Mutating a minibinder against dynein light chain roadblock

The starting design is a 63-residue minibinder with three helices, the third of which lies against its target, an arthropod dynein light chain roadblock. Every structure and binding outcome here is computed, and none is measured.

Target sequence: MATEVEETIKRIQAHKGVMGVIIVNHEGIPIKSSLDNATSVLYSGLIGQLTEKAKNVVREMDSTNELTFLRVRSRRHEILIAPDREFILIVIQNTAD

Starting design: MSYFEELKEKAKKNPKYRKEVEKTEREIKEIKERIEKGGGSIIEYILILVYLVRYIFIILLVQ

In silico complex, binder last:
């Protein structure tokens, strides 16, 4: 199972423009990352806060609903965020033309 | 190598967690089959990773 996680991360990392994959626990601490420690901590904190706000929006719009995927596209990057109960999966990708 | 397999077998012995483990394995299999038939997008691989990590958390809760 741990080997399959690493293989899947490698497959994601092999997609065009992928810069990093981070898994963050519910406390905002990166537990697995393909990026350096300082970057991982910074991105995990920022994205964790954003994700919590997004969860609240979805829940306030419909209390029976929940956020399952968040995509943030900017000029240079696209951030793919998959929240789960115990963790958040983050993929950062260059924006392609 | 055997660390996670021992934990997996322990989780399967608990009826409460066995069903969730088996469901997760089926969902991963189904996504992999879709990837083989139509080629994989990054989102499908992300979903596989979500299920795998959820599975690890389930195994840790059994301890």

Binder residues I42, I46, L49, V50 and V53 cover a nonpolar surface formed by a target helix (V5, I9, I12) and strands (I23, L80, F87, L89, V91). Binder F4, L52, Y55 and I56 gather around target M1, while binder K32 and R54 form salt bridges with target E4 and D84. Each mutant is made from and compared with the reference, the best design so far.

Binder I43 grazes target F69, and binder F57 rests on target I31, E86 and F87. True or false: I43E with F57N, both in helix 3, would cost some predicted binding?

Result: False; predicted binding improves, and this mutant becomes the reference. E43 forms a salt bridge with target R71, and N57 hydrogen-bonds to target E86 while still touching F87. Both plausibly suit the site's polar rim, though their contributions cannot be separated.

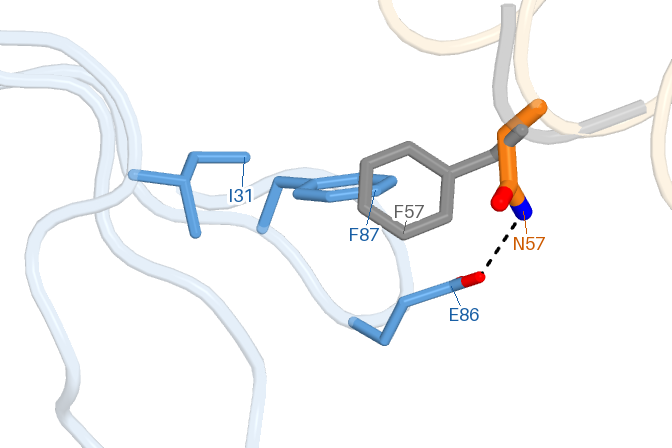
F57N beside target I31, E86 and F87, with the old side chain gray, the new one orange and target residues blue. Dashes in these pictures mark polar contacts in a single prediction; the text goes by what most predictions agree on, which may be fewer bonds.

Binder F4, in helix 1, touches target M1, and the binder's loop residue G40 brushes target H15. Is F4L with G40S predicted to bind better, worse or the same?

Result: Worse. L4 still meets target M1, and S40 has no steady partner. The contacts explain little, though a smaller side chain or a stiffer loop could matter.

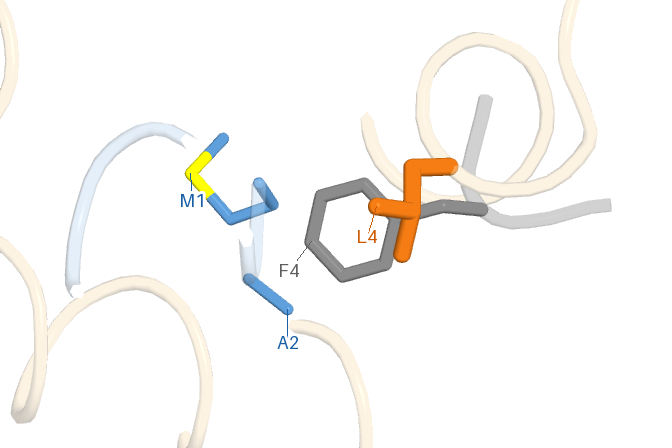
F4L beside target M1 and A2.

In helix 3, I46 lies against target L80 and V91, and V50 against target D84 and L89. What is the verdict on I46V with V50N?

Result: Strongly detrimental to predicted binding. No reliable bound arrangement emerges. Shortening one side chain and making the other polar probably spoils the fit against the target's strands.

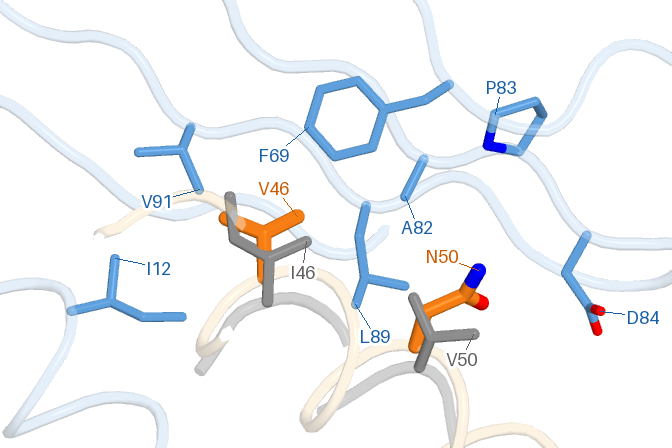
I46V and V50N near target D84, L89 and V91.

In helix 2, I28 has no steady target partner, while K32 pairs with target E4. Is predicted binding worse or better with I28V and K32L?

Result: Much worse. Neither new residue engages the target, and the contacts of binder Y45 (its hydrogen bond to target R11) and Y55 (with target M1) go too. Lost charge or altered packing within the binder may be responsible.

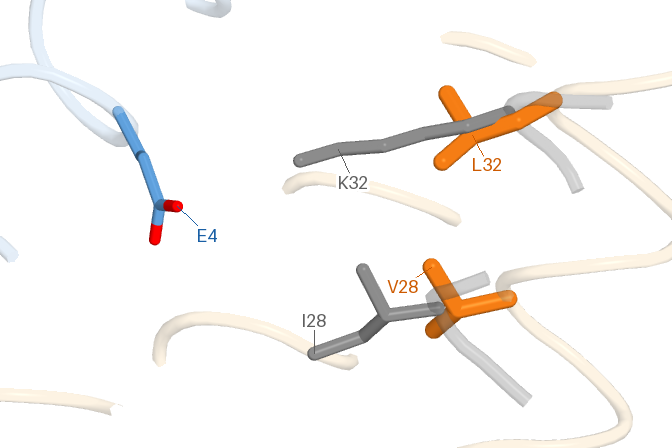
I28V and K32L with target E4.

Binder Y45 lies along target R11, I12 and H15, hydrogen-bonding to R11, and binder I46 covers target L80 and V91. True or false: Y45I with I46A would weaken modelled binding?

Result: True, and by a lot. The binder cannot be placed with confidence, perhaps because two smaller side chains leave this end of the site underfilled.

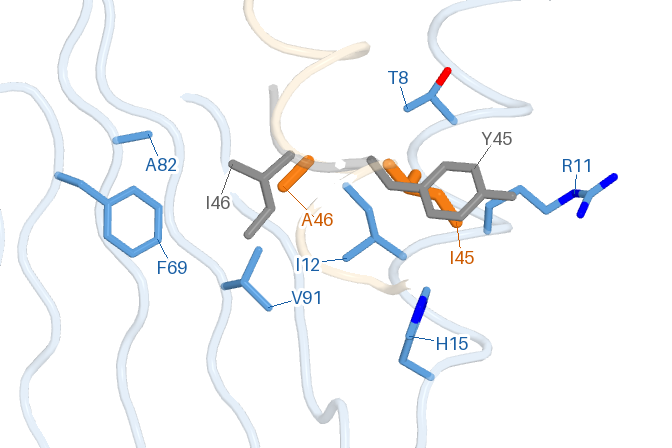
Y45I and I46A laid onto the reference pose, near target R11, H15 and V91.

Binder K32 pairs with target E4, and V53, in helix 3, touches target F87. Is K32I with V53M expected to bind better, worse or the same?

Result: Worse. M53 reaches target V5 and I23 as well as F87, but the salt bridge disappears, as does the hydrogen bond from binder Y45 to target R11. The added packing apparently fails to compensate.

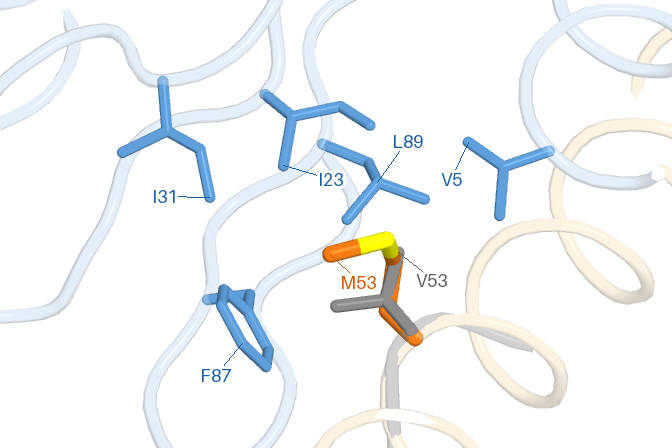
V53M among target V5, I23 and F87.

Late in helix 3, I56 rests on target M1 and I58 skims target R85. Verdict on I56V with I58D?

Result: Very detrimental in the prediction. D58 gains a salt bridge with target R85 and V56 still touches target M1, but binder F4 and Y55 lose M1. Loosening that cluster may outweigh the new charge pair.

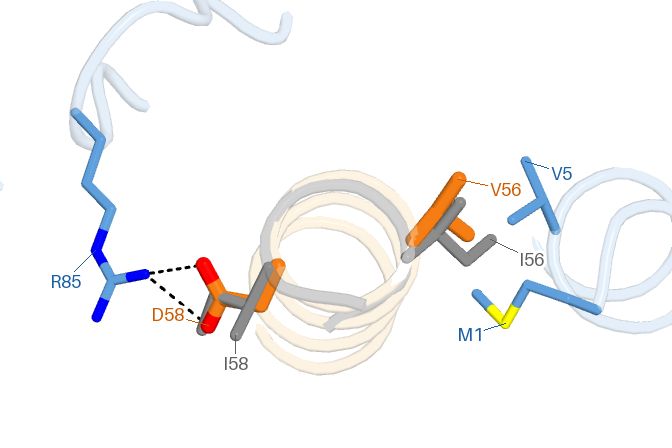
I56V and I58D with target M1, V5 and R85.

Binder R54 pairs with target D84 and lies against the like-charged R85, while binder Y55 touches target M1. Is computed binding worse or better with R54I and Y55E?

Result: Far worse. I54 touches target D84 without a salt bridge, E55 has no steady partner, and binder E20 loses its bridge to target R85. Both lost charge pairing and lost aromatic packing could contribute.

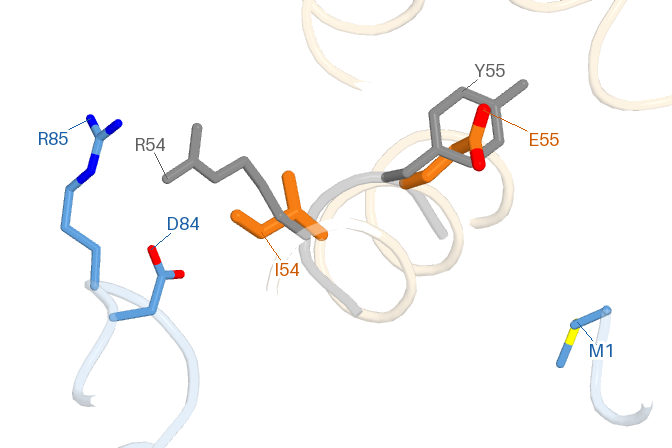
R54I and Y55E with target M1, D84 and R85.

Binder Y45 hydrogen-bonds to target R11, and binder I56 sits on target M1. True or false: Y45R with I56L would reduce predicted binding?

Result: True, sharply. R45 keeps the tyrosine's neighbours but puts a positive charge beside target R11. L56 shifts to target A2, and binder F4 and Y55 let go of target M1. Repulsion and a disturbed cluster are both plausible causes.

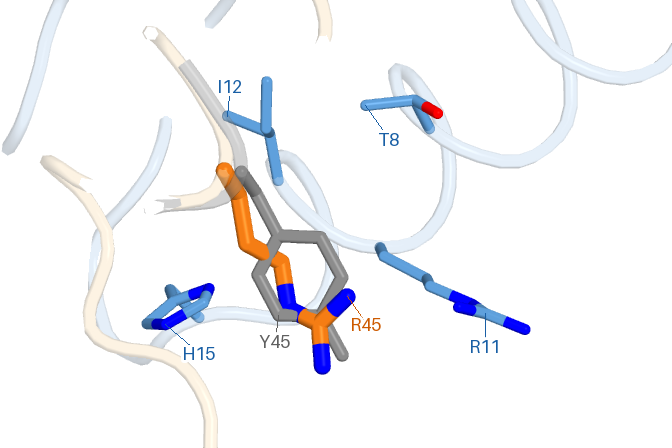
Y45R beside target R11, I12 and H15.

Binder I46 meets target L80 and V91, while L49, midway along helix 3, nestles among target V5, T8, I9, I12, I23 and L89. Is I46W with L49M predicted to be better, worse or the same?

Result: Much worse. The prediction settles on no trustworthy placement. A bulky ring and a longer chain may not fit where compact, branched side chains do.

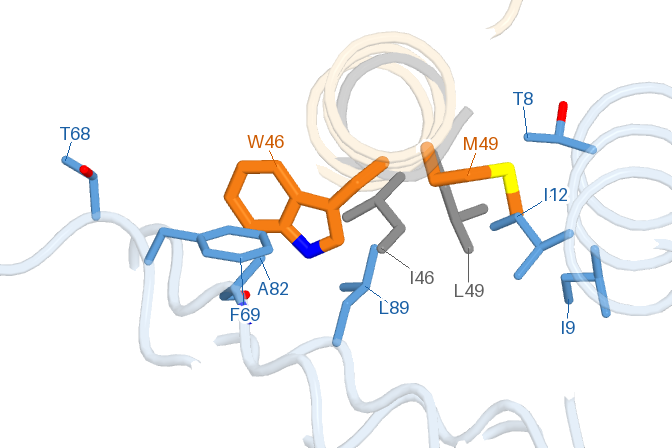
I46W and L49M laid onto the reference pose, near target I12, F69 and L89.

Binder L49 fills the nonpolar space between the target's helix and strands, and binder R54 pairs with target D84. Verdict on L49H with R54K?

Result: Highly detrimental to modelled binding, leaving the binder's position uncertain. Lysine keeps the positive charge, so burying a polar histidine is the likelier cause, though neither mutation is tested alone.

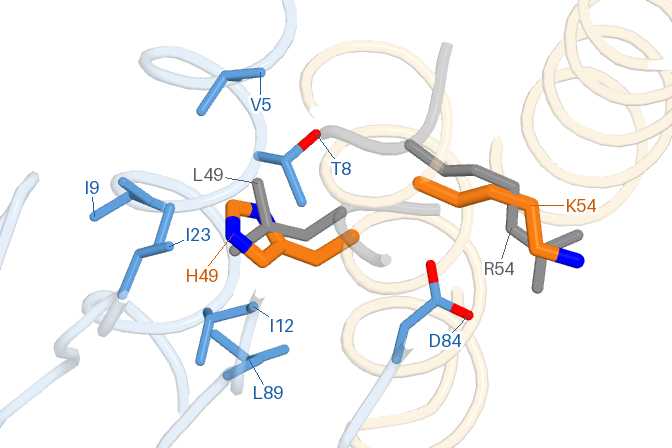
L49H and R54K with target I9, I12, D84 and L89.

Binder V50 touches target D84 and L89, and binder I58 just reaches target R85. Is predicted binding worse or better with V50E and I58L?

Result: Far worse, with no dependable model of the complex. Glutamate would put a negative charge between an acidic residue and a nonpolar one, probably suiting neither.

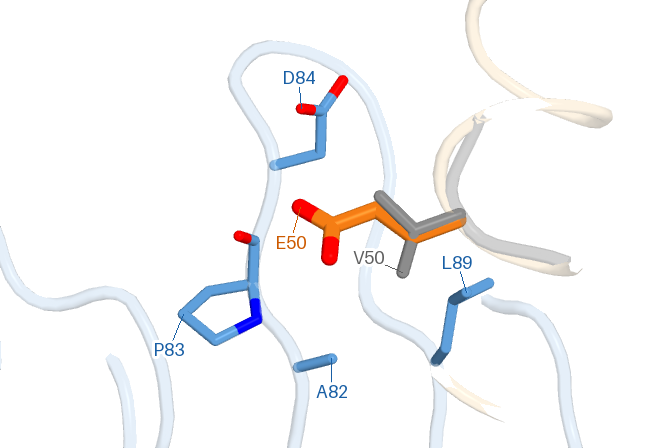
V50E near target A82, D84 and L89.

Binder F4 leans on target M1, while I59, in helix 3, has no steady target contact. True or false: F4W with I59L would cost some computed binding?

Result: False; computed binding improves, and both mutations join the reference. W4 stays on target M1, and L59 now brushes it. The larger ring may enclose the methionine better, but the contacts change little and either mutation could be responsible.

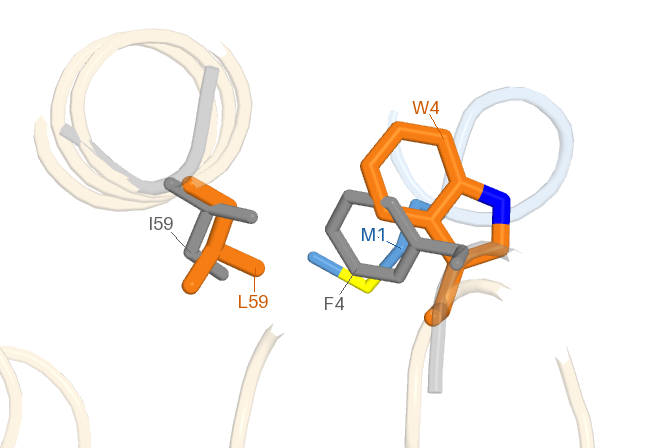
F4W and I59L around target M1.

Binder K32 pairs with target E4, and the binder's loop residue S41 grazes target H15. Is K32H with S41M expected to bind better, worse or the same?

Result: Much worse. H32 has no steady partner, and M41 still only grazes target H15. A mostly neutral histidine may replace lysine poorly, with methionine adding little in return.

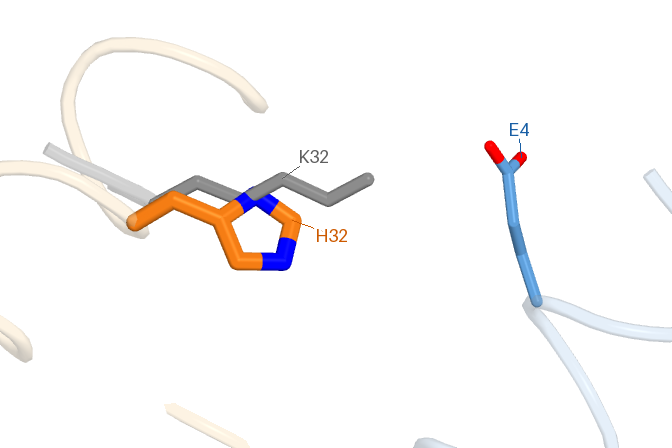
K32H with target E4.

Binder L49 sits among nonpolar target residues including I9, I12 and L89, and binder V53 now touches target I23 and F87. Verdict on L49K with V53F?

Result: Severely detrimental in the prediction. No convincing bound position remains. A buried lysine is probably costly, and phenylalanine may add crowding.

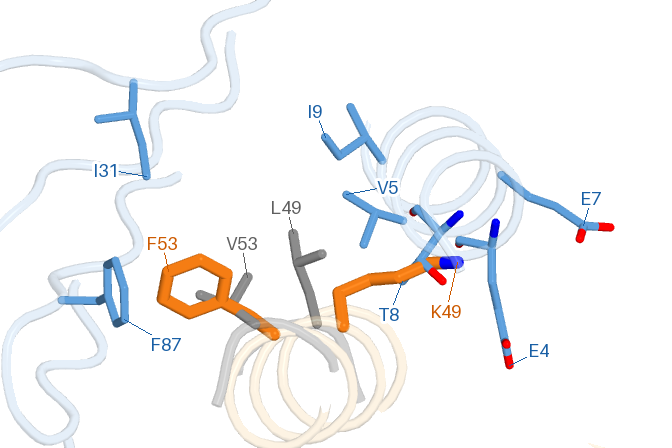
L49K and V53F laid onto the reference pose, near target V5, T8, I9 and F87.

In helix 3, I48 rests on target T8, and L52 on target E4 and V5. Is modelled binding worse or better with I48L and L52Y?

Result: Better, and the reference takes on both. L48 keeps target T8, while Y52 lies against target M1 and E4, possibly extending the aromatic cover around M1. Binder K32 loses its bridge to target E4, so that pairing is dispensable here and may not fully explain the earlier K32 mutants.

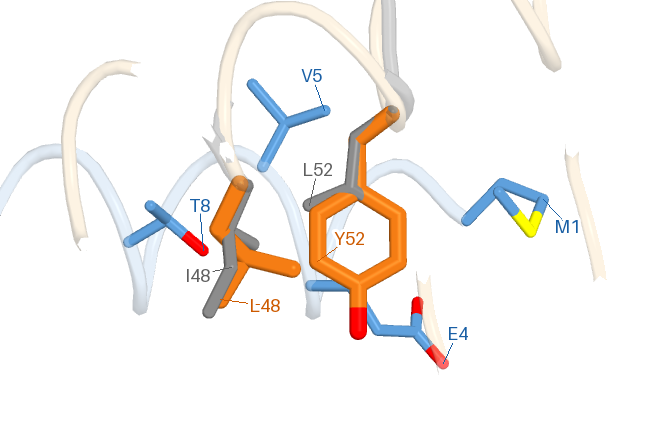
I48L and L52Y with target M1, E4, V5 and T8.

Binder E20, in helix 2, pairs with target R85, and binder Y55 touches target M1. True or false: E20W with Y55W would lower predicted binding?

Result: True, predicted binding falls. W20 lies against target R85 without the charge pair, and neither W55 nor binder Y52 holds target M1. Extra bulk seems a poor exchange for those contacts.

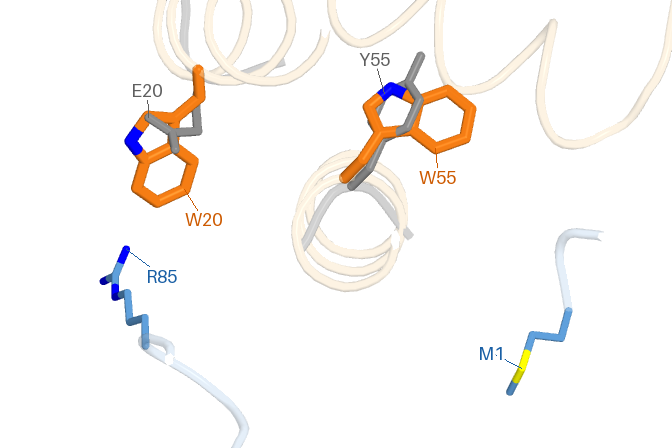
E20W and Y55W with target M1 and R85.

Binder E43 pairs with target R71, and binder Y45 lies along target R11, I12 and H15. Is E43H with Y45R predicted to be better, worse or the same?

Result: Far worse. Neither new residue keeps a steady target contact. Losing the salt bridge and bringing positive charge toward target R11 may together dislodge this end of helix 3.

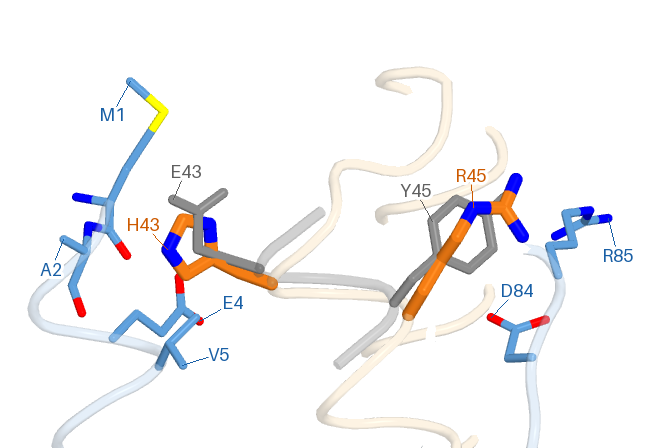
E43H and Y45R, with the reference binder laid onto the mutant's pose, near target M1, E4, D84 and R85.

The best design overall carries F4W, I43E, I48L, L52Y, F57N and I59L. It is predicted to bind far better than the start, with a confidently modelled interface.

Final design: MSYWEELKEKAKKNPKYRKEVEKTEREIKEIKERIEKGGGSIEEYILLLVYYVRYINILLLVQ

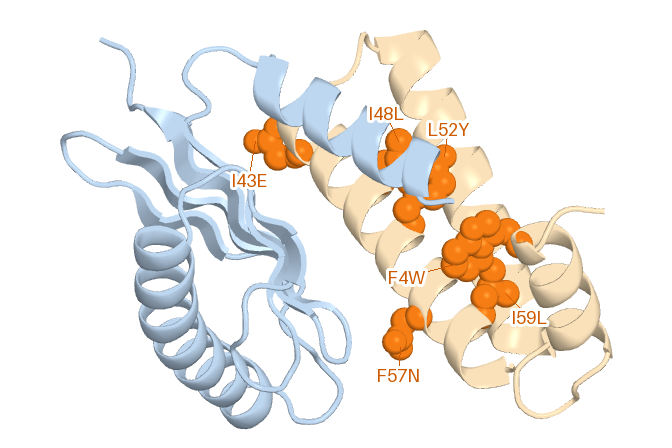
The final complex, with the target pale blue, the binder pale orange and side chains that differ from the start as orange spheres.

Against this target, the predictions favor a helix with branched nonpolar side chains at its centre: binder I46, L49, V50 and V53. Mutants that put polar or charged residues at 49 or 50, or resize 46, fare very badly. Around target M1, they favor binder W4, Y52, Y55 and I56, a largely aromatic cluster.

At the rim, the predictions favor complementary polar groups: binder E43 for target R71, Y45 for target R11, R54 for target D84, E20 for target R85 and N57 for target E86. They also favor keeping binder K32 and avoiding arginine at 45. Because the mutations come in pairs, each single-position preference remains an inference.